A methionine in a loop of the target lay among several side chains of the starting nanobody, and it makes a good landmark for the site. The target was the histidine biosynthesis bifunctional protein HisIE from Lentilactobacillus, possibly just one domain of it. Every structure and binding effect here was computed, and none was measured.

Target sequence: MVPTIVVDDKTDQVLMMAYVNEESYQLSLKTMQTWFWSRSRKELWHKGETSGNTQQIVAIQIDCDEDTLLMRVIPAGPACHTGHTSCFYRTVVDKNQEE

Starting nanobody: QVQLVESGGGLVQAGGSLRLSCAASESTFSELIMGWFRQAPGPEREFVATISPDGDSTYYRNSVKGRFTISRDNAKNTVYLQMNNMKPEDTAVYYCAALKIPPGSRYAARVYWGQGTQVTVSS

Folding the sequences together gives this model.
Amino acid sequence: MVPTIVVDDKTDQVLMMAYVNEESYQLSLKTMQTWFWSRSRKELWHKGETSGNTQQIVAIQIDCDEDTLLMRVIPAGPACHTGHTSCFYRTVVDKNQEE
Amino acid sequence: QVQLVESGGGLVQAGGSLRLSCAASESTFSELIMGWFRQAPGPEREFVATISPDGDSTYYRNSVKGRFTISRDNAKNTVYLQMNNMKPEDTAVYYCAALKIPPGSRYAARVYWGQGTQVTVSS
């Protein structure tokens, strides 16, 4: 199973990260929507099945050593269960310095 | 670039049938995973059905199993959705989609969408 980064295709915003195994990857291809594997629940996970916040796949990319996926999507709503567009909404450090 | 054009939408009475068609302008059509999606008012585009490149494997949303049938004709570069026993909840704009895996590309897969065709089921 591989880590998968989900990116908004229009904004390039990183929305979330989850894990994909062979079965969830094949479901993602077949449905053209993101499917993941929940390691804690030991089950397949169709993102947005209940909430309606599905993620329509635009492209799937793989990194140079082929152990990580990037999925570019059009989200129907917030990626985070907290209601935030992205799960990466809390800042630990922000240098915000360019000099 | 894959261009997709849907046709066959319209108004149908509950319990009735419609057949949607999607013509593709793509010389590698037989290599594409093809699918149908639908969108009622709102931001959500709902998965309906997909079909493997050779036509041997199909996958359906549970709510349409037994009522809808996806098929393809690779000689005509066309995918179909036969919709039977239609219900008001099937009312939506229906979109054709194609998943392409480019050879030797930094992209593992890419999805192309049609413009959509309106389907309205009256009670």

Numbering runs sequentially along each chain, without an antibody scheme. Our methionine, target M32, met the binder's F37, A97, L99 and V111. Nearby, CDR2 covered target L27, K30 and T31, while CDR3 made backbone hydrogen bonds to the target strand carrying V58 and I60. All mutations were in the binder, and each mutant was compared with its parent, the best design up to then.

## Mutant 1

Y59A with A109Y was predicted to come out far behind the parent. Y59, in CDR2, had rested against target L27 and T31, and A109, in CDR3, had paired its backbone with target I60. The mutant could not be placed reliably. Losing one ring or crowding the strand with another could each explain that.

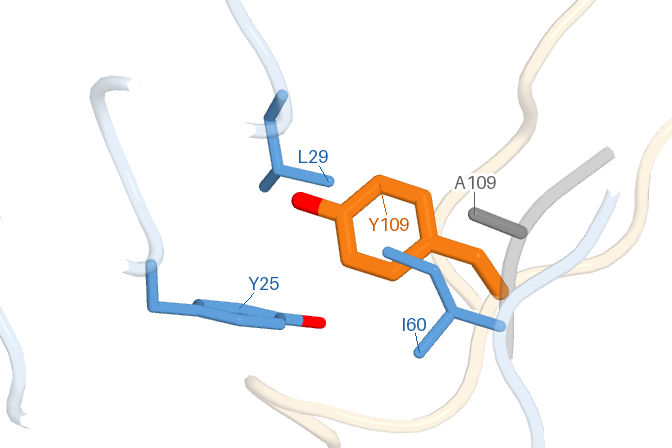
A109Y near target Y25, L29 and I60, with the old side chain gray, the new one orange and the target's residues blue. Throughout, dashed lines are the polar contacts of just the one model drawn; the description keeps to bonds found in a majority of the models.

## Mutant 2

Predicted affinity after L99F and A109K was sharply reduced. L99, in CDR3, had nestled against target L29 and M32. No dependable complex emerged, perhaps because a rigid ring and a long, charged lysine fitted these greasy surroundings poorly.

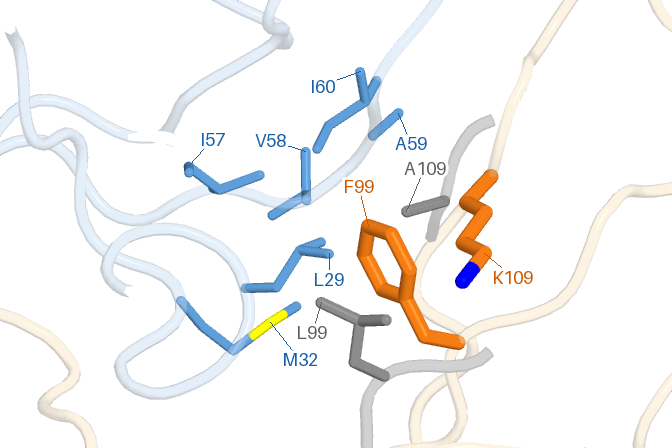
L99F and A109K near target L29, M32 and I60.

## Mutant 3

D54S with Y107F likely made the binder neither tighter nor looser. Position 54, in CDR2, had no lasting contact either way. At 107, in CDR3, phenylalanine leaned on target Q61 as tyrosine had, suggesting the hydroxyl was dispensable.

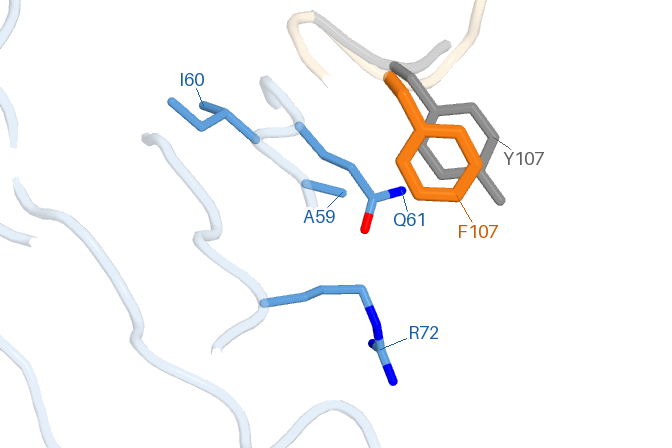
Y107F near target I60 and Q61.

## Mutant 4

M34L with L99Y was expected to fall well behind the parent. M34, in CDR1, had only grazed target M32, while L99 had lain against both L29 and M32. The binding position became uncertain. A ring at 99 was again a suspect, though again it had company.

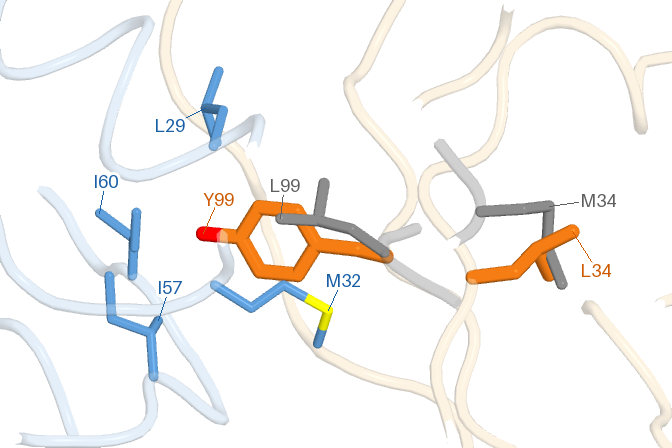
L99Y and M34L near target L29, M32 and I57.

## Mutant 5

Modelled affinity after Y59R and Y107R dropped steeply. The tyrosines had covered target L27 and T31 on one side and Q61 on the other. Flexible, charged arginines probably replaced those flat faces badly, and no trustworthy arrangement was found.

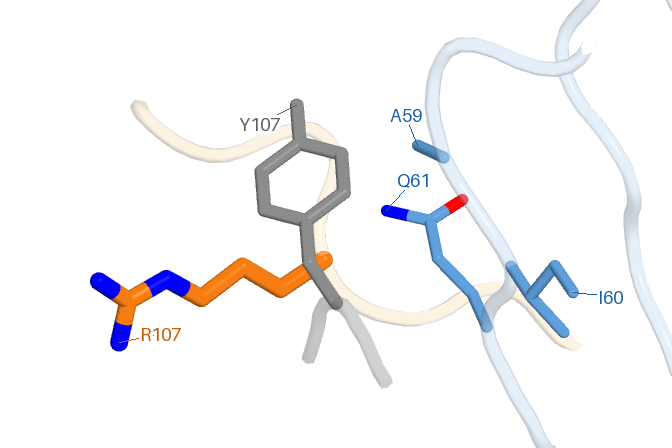
Y107R near target A59, I60 and Q61.

## Mutant 6

I33L, A109W and R110F together likely made a much looser binder. I33, in CDR1, had brushed target L29 and M32, and R110, in CDR3, had brushed V58 and A59. The new contacts were unresolved, but tryptophan may have been too bulky for the backbone pairing at target I60.

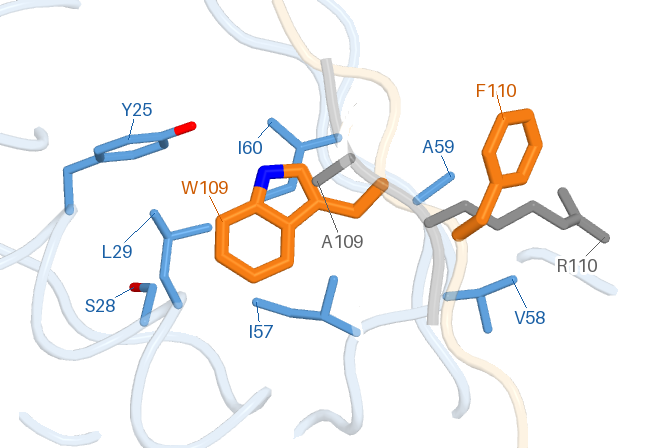
A109W and R110F, laid onto the earlier design's pose, near target V58, A59 and I60.

## Mutant 7

T50S with S57E, both in CDR2, was predicted to come out ahead and became the parent. Serine kept threonine's hydrogen bond to the backbone of target K30 but gave up its packing there. Position 57, previously out of contact, now just reached that lysine, so opposite charges may have helped. Framework R45 lost its contact with target Q56.

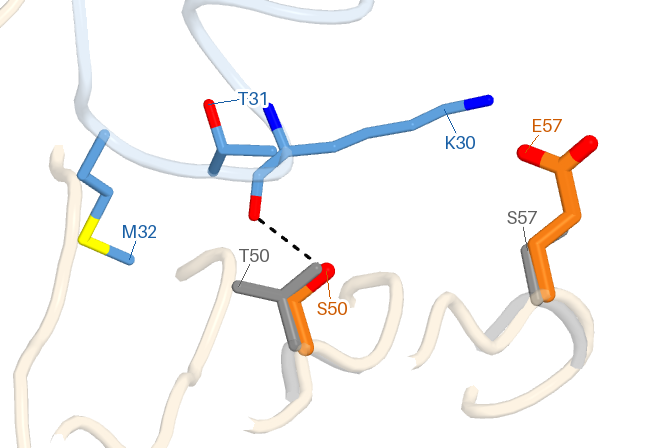
T50S and S57E near target K30, T31 and M32.

## Mutant 8

Computed affinity after I33L and Y107W was essentially unchanged. Position 33 traded target L29 for K30. In this parent, Y107 lay against target Y25, I62 and L69; tryptophan kept all three and added a backbone hydrogen bond to Y25. Binder R106 also gained a salt bridge to target E22. The contacts did not explain the lack of benefit.

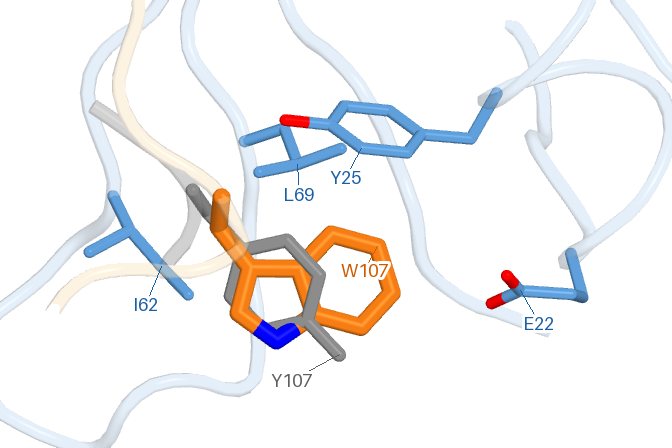
Y107W near target E22, Y25, I62 and L69.

## Mutant 9

Y59G with A109R likely loosened binding greatly. Glycine left nothing to cover target L27 and T31, and arginine brought length and charge beside target I60. As with the first mutant at these positions, no convincing complex formed, and the blame could not be divided.

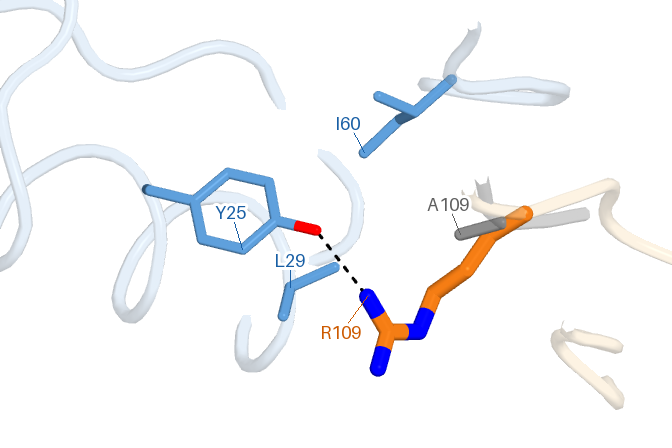
A109R near target Y25, L29 and I60.

## Mutant 10

Y107K with R110N was expected to trail the parent by a wide margin. The mutant had no reliable placement. R110 had scarcely met target V58 and A59, so the likelier cause was a charged lysine replacing the ring against target Y25, I62 and L69.

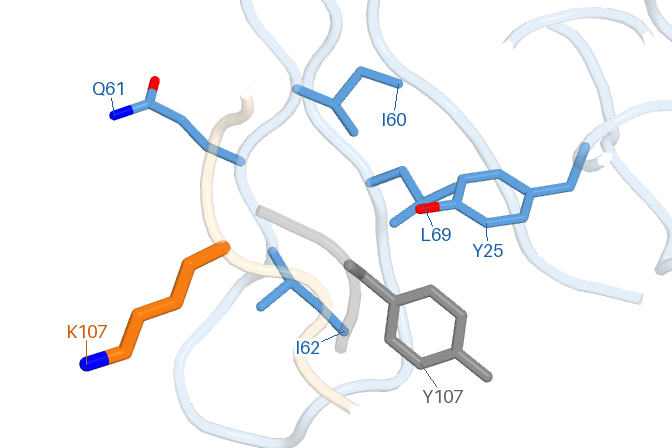
Y107K, laid onto the earlier design's pose, near target Y25, I62 and L69.

## Mutant 11

Predicted affinity after L99G and R106K fell heavily. R106, in CDR3, had only skimmed target Y25, whereas glycine removed the whole side chain facing target L29 and M32. The complex was left undefined. Position 99 seemed to need a particular fit, neither larger nor smaller.

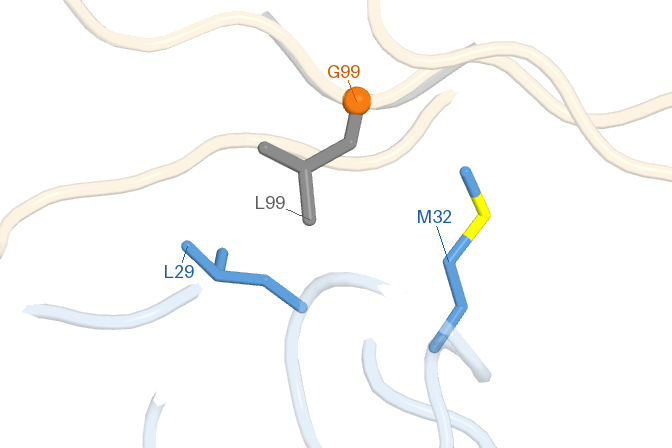
L99G near target L29 and M32.

## Mutant 12

I101Q with A108V, both in CDR3, likely made a tighter binder, and both were carried forward. Glutamine lightly touched target Y25 and L29, where isoleucine had made no steady contact. Valine extended alanine's faint contact with target I60 to Y25 and I62, and binder R106 formed a salt bridge to target E22. These small additions plausibly worked together.

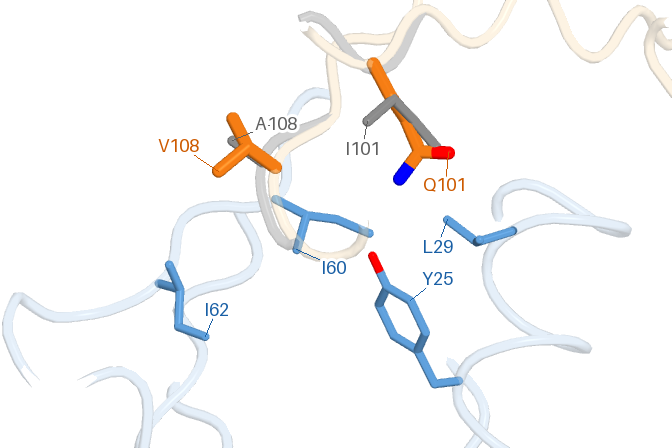
A108V and I101Q near target Y25, L29, I60 and I62.

## Mutant 13

P102E with Y107W was predicted to finish level with the parent, which stayed. Position 102, in CDR3, remained clear of the target. Tryptophan again kept tyrosine's contacts and added a backbone hydrogen bond to target Y25, so a larger ring seemed tolerated but unrewarded.

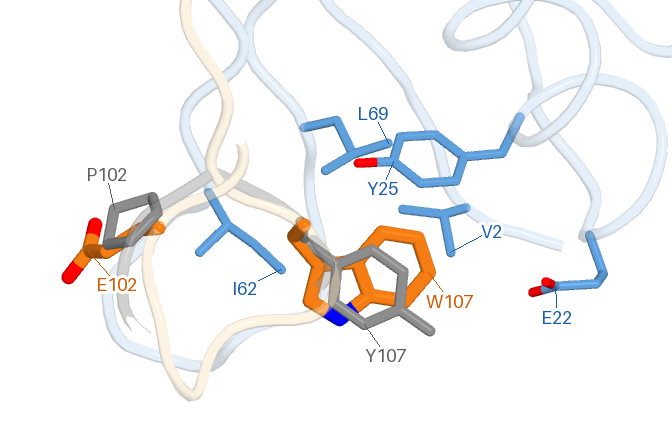
Y107W and P102E near target Y25, I62 and L69.

## Mutant 14

Modelled affinity after G35T and A98S was greatly reduced. G35, in CDR1, and A98, in CDR3, had each lain at the edge of target M32. The mutant found no clear position, possibly because larger, polar groups crowded the methionine or disturbed the nanobody's own packing.

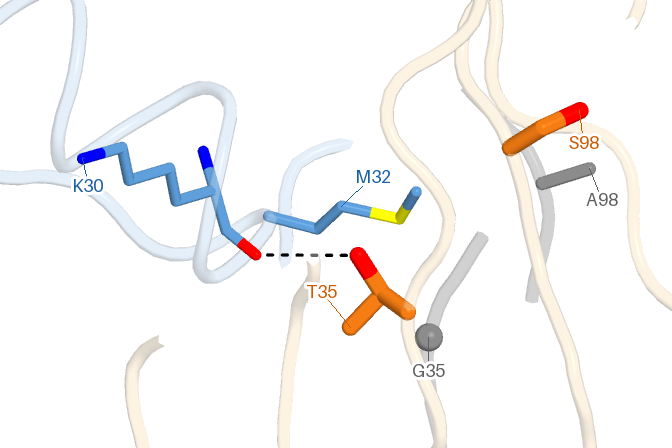
G35T and A98S near target K30 and M32.

## Mutant 15

I33V with P102D likely tightened binding, giving a new parent. Isoleucine had only grazed target L29 and M32, but valine settled against K30 and M32. Binder E57 and Y59 also closed on target K30, and F47 on Q33, though R45 lost its hydrogen bond to Q33. Position 102 stayed out of contact, so I would infer that the shorter valine allowed a closer approach, although it was never tried alone.

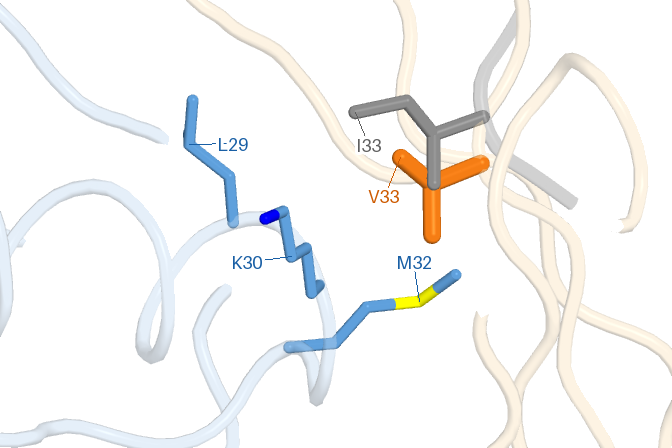
I33V near target L29, K30 and M32.

## Mutant 16

Y107F with A109L was expected to land far behind the parent. The ring left target Y25 and L69, keeping I62 and meeting E66. Leucine preserved the backbone bond to target I60 but lost alanine's packing there. Binder E57 slipped off target K30, L99 left M32, and the R106 salt bridge broke. Since Y107F had been harmless earlier, bulk at 109 was the likelier culprit.

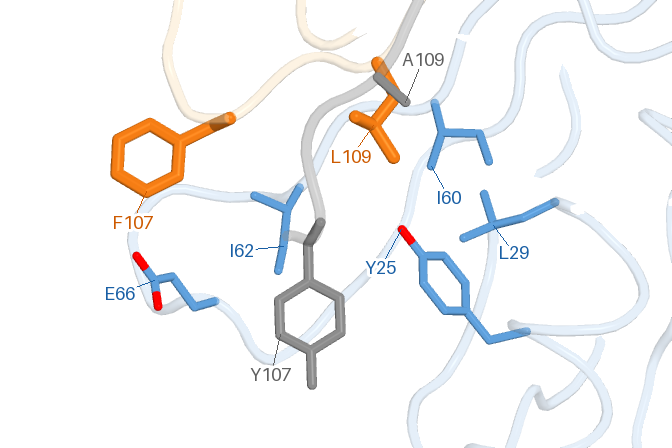
Y107F and A109L near target Y25, I60, I62 and E66, with the old binder laid onto the new pose.

## Mutant 17

Computed affinity after G35Y and S50A was much lower. Tyrosine put a large ring where glycine had skirted target M32, and alanine removed the hydroxyl bonded to the backbone of target K30. No credible complex remained. Both replacements of G35 had now fared badly, hinting at little room there.

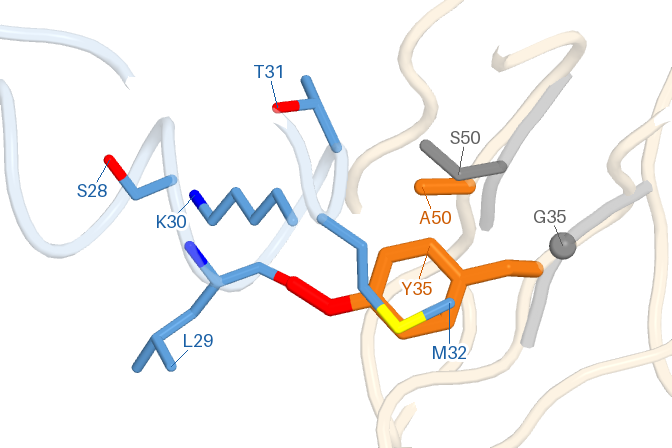
G35Y and S50A near target K30, T31 and M32.

## Mutant 18

S50T, E57Y and Y107F likely made a tighter binder, and this mutant became the parent. The nanobody shifted on the target. The restored threonine at 50 met target M32 instead of hydrogen bonding to K30. Position 57 exchanged a salt bridge with K30 for a ring spread across target L27, K30 and T31. F107 kept target I62, lost L69, and swapped packing against Y25 for a backbone hydrogen bond.

In the framework, F37 gained target I74, E44 moved from A76 to K10, and F47 left T31 and Q33. The broad coverage by Y57 may have helped, but no single mutation could take the credit.

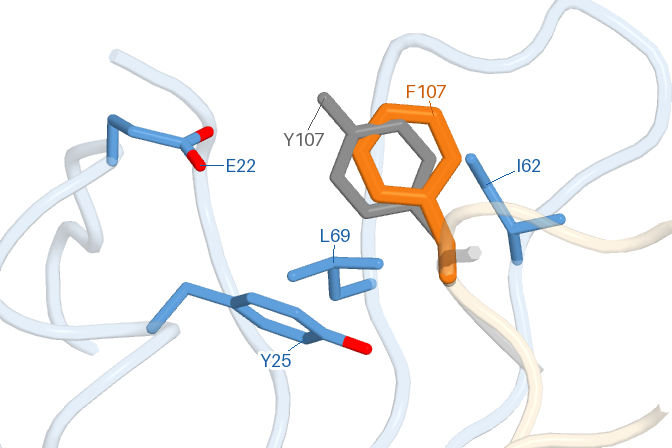
Y107F near target E22, Y25, I62 and L69.

## Mutant 19

Y59L with L99I was predicted to come out far behind the parent. Y59 had spanned target T31, Q33 and H46, and leucine kept only T31. L99 had reached target L29, M32 and I57, and isoleucine kept only M32. Binder V33, P53 and Y57 also lost contacts, though F107 regained packing against target Y25. Shape apparently mattered as well as greasiness.

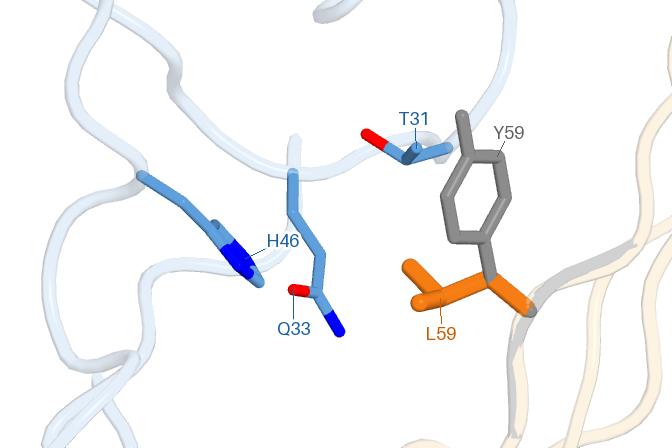
Y59L near target T31, Q33 and H46, with the old binder laid onto the new pose.

## What this target wants

The best design overall was mutant 18, which differed from the start by I33V, S57Y, I101Q, P102D, Y107F and A108V. It was predicted to bind far better than the starting nanobody, with a confidently modelled interface.

Final nanobody: QVQLVESGGGLVQAGGSLRLSCAASESTFSELVMGWFRQAPGPEREFVATISPDGDYTYYRNSVKGRFTISRDNAKNTVYLQMNNMKPEDTAVYYCAALKQDPGSRFVARVYWGQGTQVTVSS

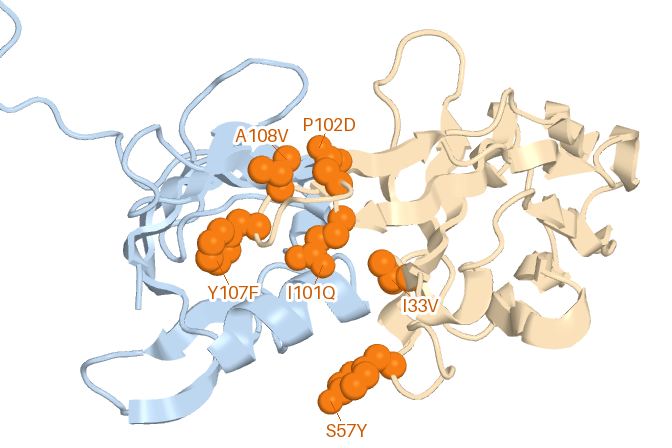
The whole final complex, with the target pale blue, the binder pale orange and the side chains that differ from the start as orange spheres.

The predictions favored a close hydrophobic fit around target M32, with valine at binder position 33, phenylalanine at 37, threonine at 50 and leucine at 99. They favored tyrosines at 57 and 59, covering target L27, K30, T31, Q33 and H46. Along the target strand, they favored a small alanine at 109 and valine at 111, making backbone bonds to I60 and V58. Near target Y25, they favored an aromatic ring at 107, valine at 108, a hydrogen-bonding glutamine at 101, and arginine at 106 paired with target E22.

The predictions argued against enlarging G35 or A109, replacing Y59 or L99, and putting a positive charge at 107. Because every mutant combined mutations, these preferences remain inferences from recurring patterns.